How changes in an antibody Fv alter its modelled grip on a HicA family toxin

The target is a HicA family toxin, part of a bacterial-type toxin-antitoxin system, from an unclassified member of the Chloroflexota. The binder is an antibody Fv, with its heavy variable domain called HC and its light variable domain LC. Residues are numbered sequentially along each chain as shown.

Target sequence: MNRLPTLKPNEVVRILERAGFYIDRTTGSHYIRRHPDGRGPIPVPFHRGPDVKRAVLRSIIRESALTGDEFLSLR

Starting binder sequences: VH: EVQLLESGGGVVQPGGSLRLSCAASGFSISRYKMNWVRQAPGRGLEWVSAISYNGRDTYYADSVKGRFTISRDNSKNTLYLQMNSLRAEDTAVYYCAKLIGVYLLPDSPYNRHYWGQGTLVTVSS VL: DIVMTQSPLSLPVTPGEPASISCRSSQSVRLSERLTMLDWYLQKPGQSPQLLIYLASNRASGVPDRFSGSGSGTDFTLKISRVEAEDVGVYYCMQSRQFPITFGQGTRLEIK

Folding the sequences together gives this model.
Amino acid sequence: MNRLPTLKPNEVVRILERAGFYIDRTTGSHYIRRHPDGRGPIPVPFHRGPDVKRAVLRSIIRESALTGDEFLSLR
Amino acid sequence: EVQLLESGGGVVQPGGSLRLSCAASGFSISRYKMNWVRQAPGRGLEWVSAISYNGRDTYYADSVKGRFTISRDNSKNTLYLQMNSLRAEDTAVYYCAKLIGVYLLPDSPYNRHYWGQGTLVTVSS
Amino acid sequence: DIVMTQSPLSLPVTPGEPASISCRSSQSVRLSERLTMLDWYLQKPGQSPQLLIYLASNRASGVPDRFSGSGSGTDFTLKISRVEAEDVGVYYCMQSRQFPITFGQGTRLEIK
């Protein structure tokens, strides 16, 4: 069973910014985020909306190259 | 205790080659971009090269491009610098370094910078 | 390339007095709203460099609060509120906004 919590888009953005991700560019409804260590790109929707689906959250964590625990420690 | 330990420095003639190694302990380099920085005798710091955390992207100062190759072996927790076609102006102490601190929370280990003690490379006839 | 220019290059200071070191970049070192890629290092005699300030204004772990960094865009300042004998060495600013990573020329702080 996956142990990922439910997160809103703004919580995901806050975690990524705390990890050092920055907005590289904007495409349509997404900010494309990158990291000074070369991680990313990570597209994240910038519209307010429902909780991030678990599969999307898992993909974001994978692309961030953080462990799930490291990612969640930045909440 | 975190340690970066450079080795492989020495005296070499112009045109020669050396391979530097940097063995890390107390943290995993696989999480971080790693760098080589050099300091000629009596001079300031000069960045030489960097490699992304997974080894896929490499970067070089113009002064070394085409002559030096940075690499990493994350399974051995070791960073390398292959230096070919050495010139007198490459004479310096070479440091292995972790230089990125971008976490916005205090006390994150990610924000810590580490430098080795350096290894001397002397290029002379 | 982003050129980093430090001033002064030599800084004699009486113990207990403040010190201030300027660093100017030839172009902005701001990567994003929250990331100003400007760090300060101290290299004490015979030692490797050690981090003092990262992201322009954040003290590194273990750095005394008499050290502070400030500035924005292209103009940055490192301040030491009360210089102590252990502060002797060469101070460098460094930008990592873009490759090549570049350092200032160094400011040699000496006790006078």

Structures and outcomes alike are computed, not measured: every effect on binding was read from a structure prediction model's own scoring of the interface.

In the starting model, the binder sat on two helical stretches of the target (E17 to A19 and E70 to L74) and the loops beside them (G20, Y22, H35 to R39, A65 and L66). HC R31 formed a salt bridge with target E70 but also lay near target R39, which carries the same charge. HC K33 hydrogen bonded with target P36 and D37, and HC Y53 lay against target R39 and A65. In the third heavy loop, I100, V102, Y103, L104 and L105 covered target R18, A19, G20, P36, D37 and L74. LC L31, S32, L35 and M37 met target Y22 and P36. Each trial below changed the current lead, meaning the best-ranked design up to that point.

The first trial was HC Y110R + LC L35F. It was through these changes that the binder was modified, and its predicted affinity for the target rose, so both were carried forward. HC Y110 had only grazed target R39. R110 formed a salt bridge with target E70 and hydrogen bonded to the backbone of A65, though it sat near the like charge of R39. LC F35 moved from target Y22 and P36 to R18 and G20 as the whole pose shifted, and HC R31 lost its own salt bridge with E70. The new pairing of opposite charges probably helped, but the two changes were not separated.

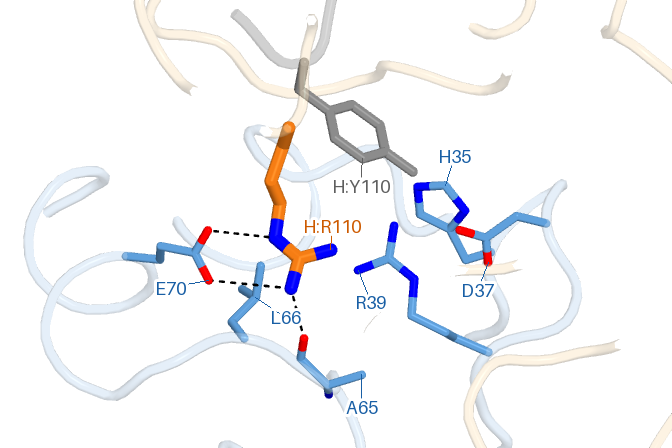
Close-up of HC Y110R, old side chain gray and new one orange, with target residues including R39, A65 and E70 in blue. Throughout, dashed lines are the polar contacts of just the one model drawn; the text follows the consensus of the predictions, so the two can differ.

The next trial was HC Y53D + LC R97L + LC F99N. In silico, this set should lower affinity for the target by a wide margin, and the current lead stayed. HC Y53 had lain against target R39 and A65; D53 kept only a faint contact with R39. The two LC positions had merely grazed target P36. The likeliest loss is the broad aromatic ring of Y53, which a small aspartate cannot replace.

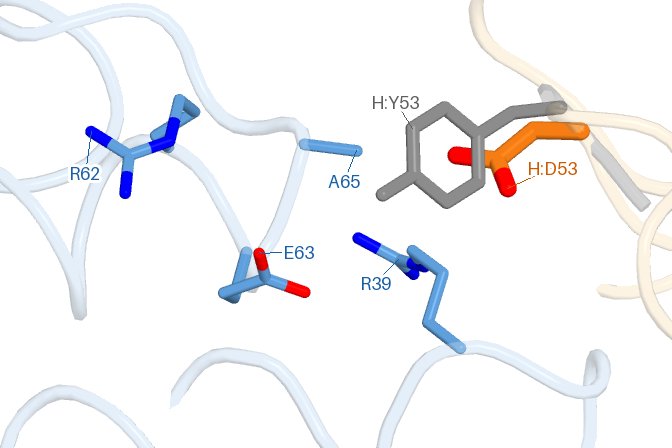
Close-up of HC Y53D with target residues R39, R62, E63 and A65.

Then came HC L104Y + LC L31I. If the binder underwent these changes, its complex with the target would be expected to form less readily, so neither was kept. HC Y104 held the same contacts with target R18 as L104 had, including a hydrogen bond between backbones. LC L31 had touched target G20, Y22 and P36, while I31 kept only P36. The branched isoleucine may fill that space less well, though the pair was tested together.

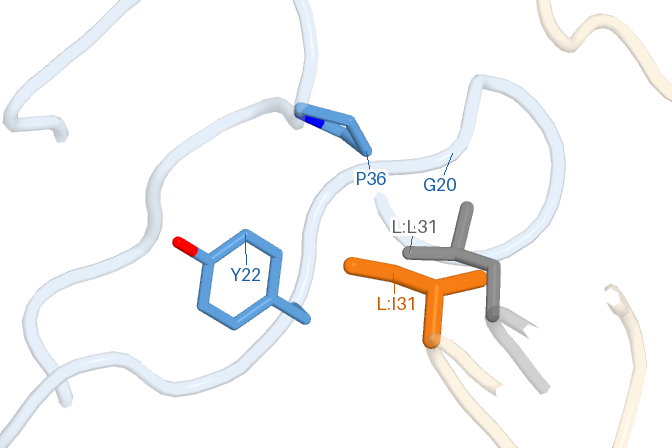
Close-up of LC L31I with target residues G20, Y22 and P36.

The following trial evaluated HC R31H + HC K33R + HC Y59N. This binder was predicted to bind more strongly than the current lead, and all three changes were carried forward. HC H31 hydrogen bonded to target R39 through its backbone. HC R33 reached the backbone of target P36 with its side chain while its own backbone bonded to D37. HC Y59 lost a slight contact with target G38. Nearby, HC Y32 settled against D37, and HC Y53 gained a backbone hydrogen bond there. Arginine at 33 keeps a positive charge beside acidic D37 and offers several hydrogen-bonding groups, a plausible but unisolated benefit.

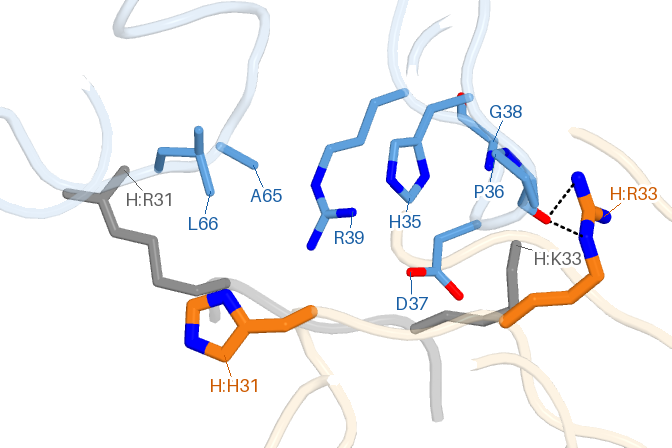
Close-up of HC K33R and R31H with target residues including P36, D37 and R39.

HC R33Q + HC V102I + LC F35V was the next trial. Through these changes the binder was modified, and its predicted affinity fell sharply; the current lead stood. HC Q33 stayed near target D37 but lost the hydrogen bonds with P36 and D37. HC I102 kept target G20 and P36 and added H35, while LC V35 lost F35's contact with G20. Glutamine's lack of charge beside D37 may have hurt, but LC V35 also gave up an aromatic ring.

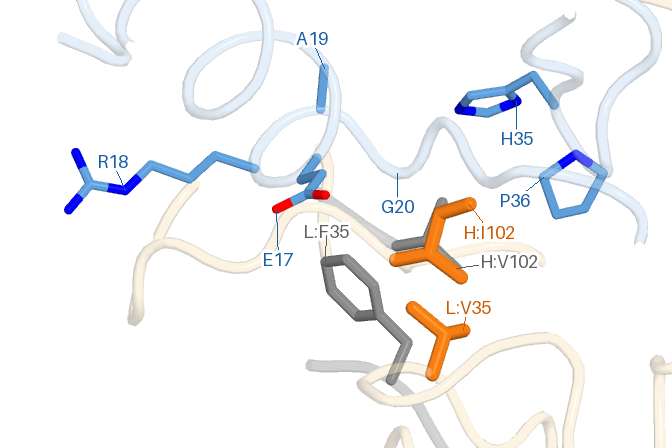
Close-up of HC V102I and LC F35V with target residues including R18, G20, H35 and P36.

Next in line was HC S52R + HC Y53D + HC R110I. In silico, this combination should lower affinity for the target by a wide margin, and it was set aside. The model could not place the altered binder reliably, so its new contacts cannot be read. In the current lead, HC S52 only skimmed target D37 and G38, Y53 covered G38, R39 and A65, and R110 paired with E70. Uncharged I110 could not form that salt bridge, one likely cost among three changes.

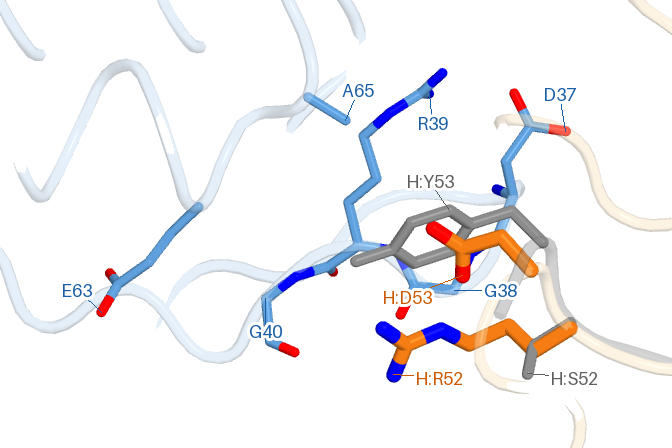
Close-up of HC Y53D and S52R, laid onto the earlier design's pose, with target residues including D37, R39 and A65.

The trial after that was HC Y53E + HC I100F + LC R34K. If the binder underwent these changes, its complex would be expected to form far less readily, and the current lead was kept. Again there was no dependable placement. HC I100 had rested on target P36, and LC R34 lay against E17 while close to the like charge of R18. Like aspartate, glutamate lacks the ring of Y53, which may matter here, but the other two changes could have contributed.

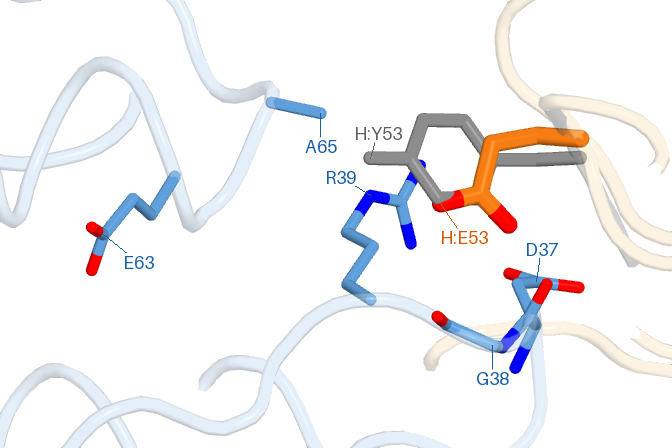
Close-up of HC Y53E, laid onto the earlier design's pose, with target residues including D37, G38, R39 and A65.

Another trial evaluated HC Y103R + HC L104I + HC R110G. This binder was predicted to bind much more weakly than the current lead, and nothing was carried forward. No trustworthy pose emerged. HC Y103 had covered target A19 and L74, L104 had met R18, and R110 had paired with E70. Glycine has no side chain with which to make a salt bridge, and arginine at 103 puts a charge against the nonpolar A19 and L74; either could be to blame.

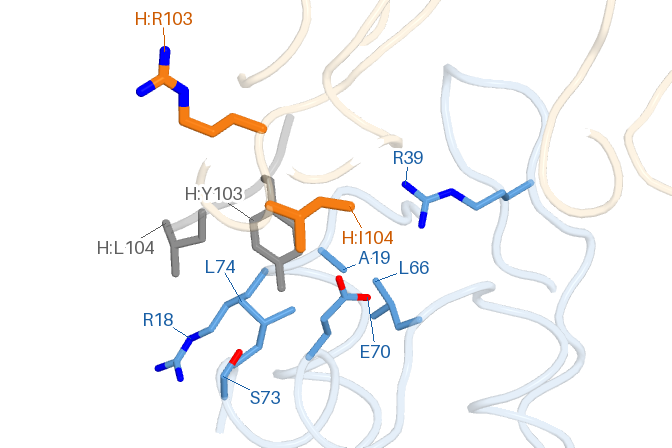
Close-up of HC Y103R and L104I with target residues including R18, A19, E70 and L74.

HC Y32F + HC R33Y + HC L104Y followed. Through these changes the binder was modified, and its predicted affinity fell steeply, leaving the current lead in place. The model again gave no firm arrangement. HC Y32 had rested on target D37, with R33 bonding to P36 and D37 beside it. Tyrosine at 33 removes the positive charge next to D37, which is a reasonable suspect, though not a proven one.

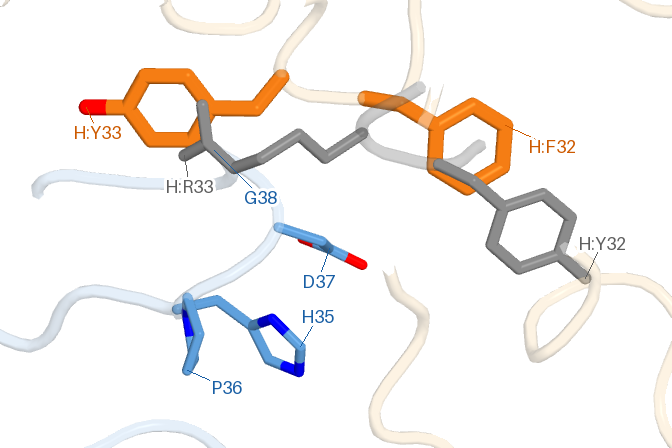
Close-up of HC R33Y and Y32F with target residues H35, P36, D37 and G38.

The next trial paired HC Y103D + LC R34K. In silico, the two should lower affinity for the target by a wide margin, and both were dropped. The modelled complex was too uncertain for its contacts to be trusted. Aspartate at HC 103 would set a small charged group against target A19 and L74, where an aromatic ring had been. LC R34K keeps the positive charge near R18, so it looks the milder change, but the trial did not test it alone.

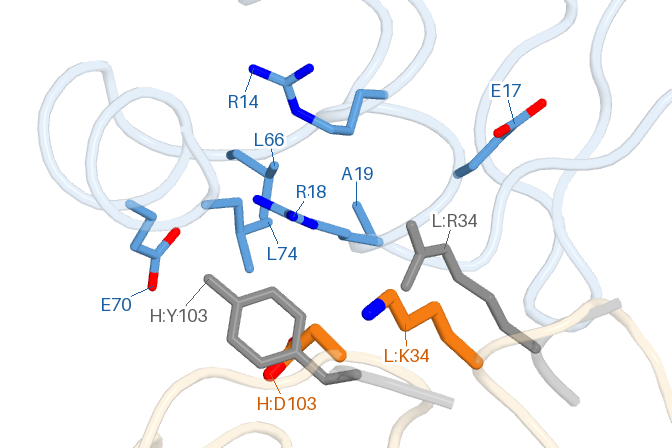
Close-up of HC Y103D and LC R34K with target residues including E17, R18, A19 and L74.

In the next trial, the changes were HC I100F + HC V102F. If the binder underwent them, its complex would be expected to form less readily, and the current lead remained. HC F100 lost I100's contact with target P36, and F102 kept P36 but lost G20. HC Y103 also let go of L74. The bulk of two phenyl rings may be too much for this spot.

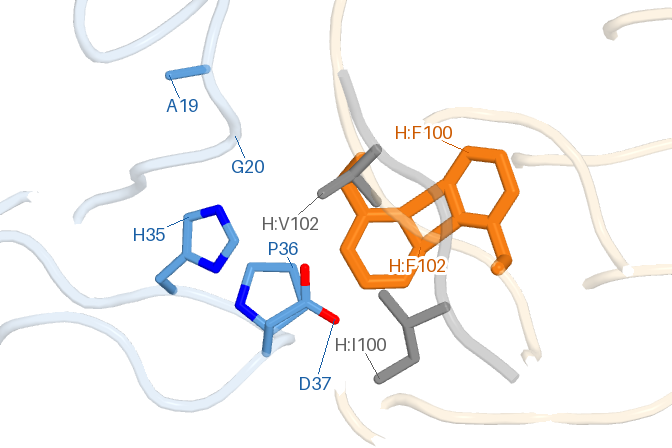
Close-up of HC V102F and I100F with target residues A19, G20, H35, P36 and D37.

HC R33E + HC R110Y was evaluated next. This binder was predicted to bind far more weakly than the current lead, so neither change was kept. No reliable pose was found. Glutamate at 33 would place a negative charge beside target D37, and tyrosine at 110 would give up the salt bridge with E70. Both are plausible causes, and the trial cannot rank them.

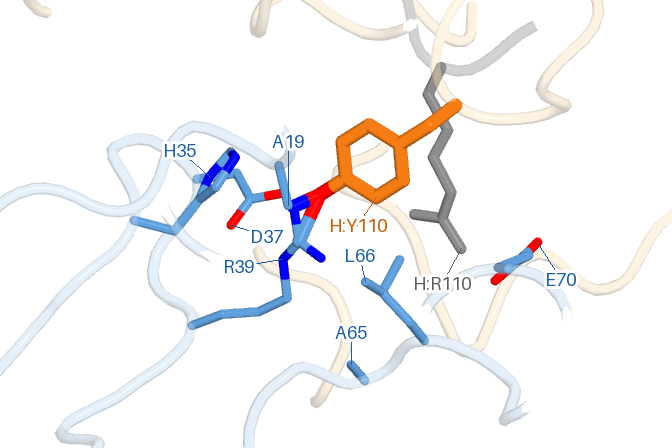
Close-up of HC R110Y with target residues including R39, A65, L66 and E70.

Then HC R33P + HC Y53L + LC R34M was tried. Through these changes the binder was modified, and its predicted affinity fell by a large margin; the current lead held. HC P33 touched target D37 but lost the hydrogen bonds there and at P36. HC L53 kept R39 alone, losing G38, A65 and the bond with D37. LC M34 traded E17 for R18. HC Y103 gained a hydrogen bond to E70's backbone, evidently not enough to compensate. Leucine is greasy but has no ring, in line with the other replacements at 53.

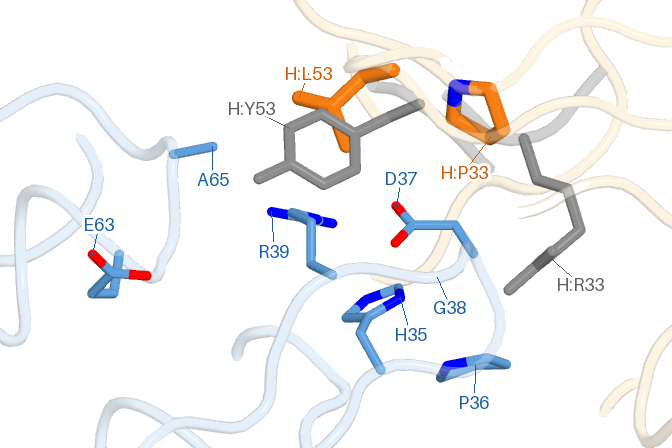
Close-up of HC Y53L and R33P with target residues including P36, D37, G38, R39 and A65.

The next trial was HC R56K + HC L104Y + LC R34T. In silico, this set should raise affinity for the target, and all three changes were carried forward. HC 56 had no lasting contact before or after, and HC Y104 kept L104's contacts with target R18. LC T34 gave up contact with E17 but also removed a positive charge from beside R18. That relief may have helped, although the contacts do not settle which change mattered.

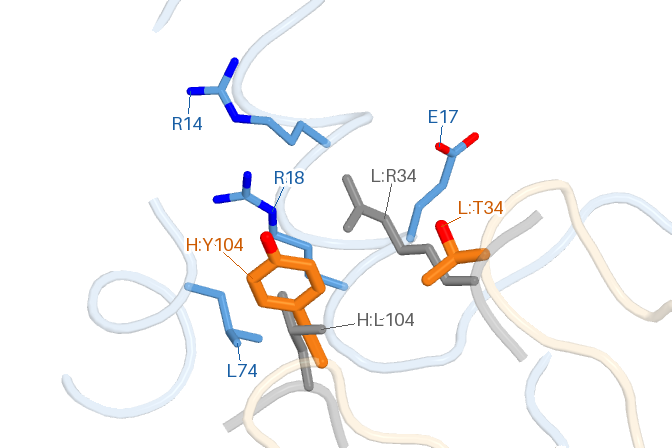
Close-up of HC L104Y and LC R34T with target residues R14, E17, R18 and L74.

HC D107G + LC R30K came next. If the binder underwent these changes, its complex would be expected to form about as readily, so the current lead was left as it was. Neither position held a steady contact with the target before or after, which fits the flat result.

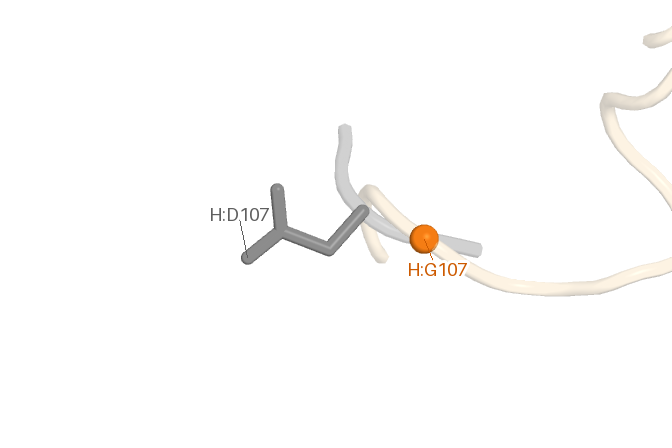
Close-up of HC D107G, with no target residue near enough to be drawn.

The trial that followed evaluated HC Y32H + HC R33K + LC L31V. This binder was predicted to bind much more weakly than the current lead, and it was not adopted. No sound pose was available. HC Y32 had rested on target D37, and LC L31 on Y22 and P36. Valine is smaller than leucine and may cover less there, but the contacts cannot assign the loss to any one change. Lysine at HC 33 had served in the starting design, so it is not an obvious culprit.

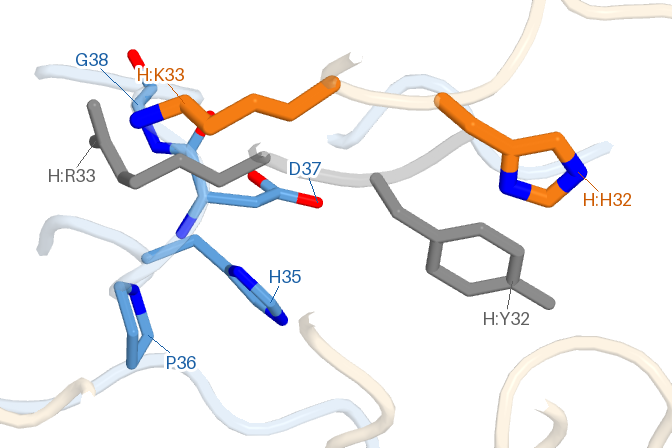
Close-up of HC R33K and Y32H with target residues H35, P36, D37 and G38.

The best design overall was therefore the one reached with HC R56K + HC L104Y + LC R34T, which also carries HC R31H, K33R, Y59N and Y110R and LC L35F. It was predicted to bind far more strongly than the start, with moderate confidence in its modelled interface.

Final binder sequences: VH: EVQLLESGGGVVQPGGSLRLSCAASGFSISHYRMNWVRQAPGRGLEWVSAISYNGKDTNYADSVKGRFTISRDNSKNTLYLQMNSLRAEDTAVYYCAKLIGVYYLPDSPRNRHYWGQGTLVTVSS VL: DIVMTQSPLSLPVTPGEPASISCRSSQSVRLSETFTMLDWYLQKPGQSPQLLIYLASNRASGVPDRFSGSGSGTDFTLKISRVEAEDVGVYYCMQSRQFPITFGQGTRLEIK

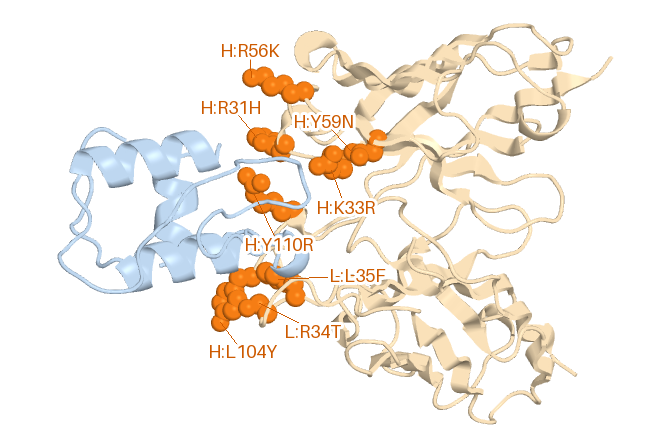
The whole final complex, target pale blue and binder pale orange, with side chains that differ from the start as orange spheres.

What the predictions favor is a binder that matches this target's mix of charged and greasy patches. At HC 53, they favor tyrosine against target G38, R39 and A65: aspartate, glutamate and leucine all appeared in sets that fell far behind. At HC 33, a positive side chain suits the P36 and D37 loop. Arginine arrived in an improved set, while glutamine, tyrosine, glutamate and proline came with large losses; the return to lysine did too, but in company that clouds its meaning. At HC 110, arginine can pair with E70, and isoleucine, glycine and tyrosine all came with large losses.

Around target A19 and L74, HC Y103 is best left aromatic, since arginine and aspartate both accompanied steep drops. Beside P36 and G20, HC I100 and V102 seem to want modest greasy side chains, with phenylalanine at both predicted to weaken binding. LC L31 appears better than isoleucine or valine, and LC F35 better than valine, though none was tested alone. HC 104 is less clear: tyrosine kept the contacts with R18 and appeared in both weaker and stronger sets. At LC 34, near R18, threonine came with a gain, but methionine, also uncharged, did not, so losing the charge is no guarantee. Above all, the predictions advise against putting negative charge beside D37, charge against A19 and L74, or ringless side chains at HC 53.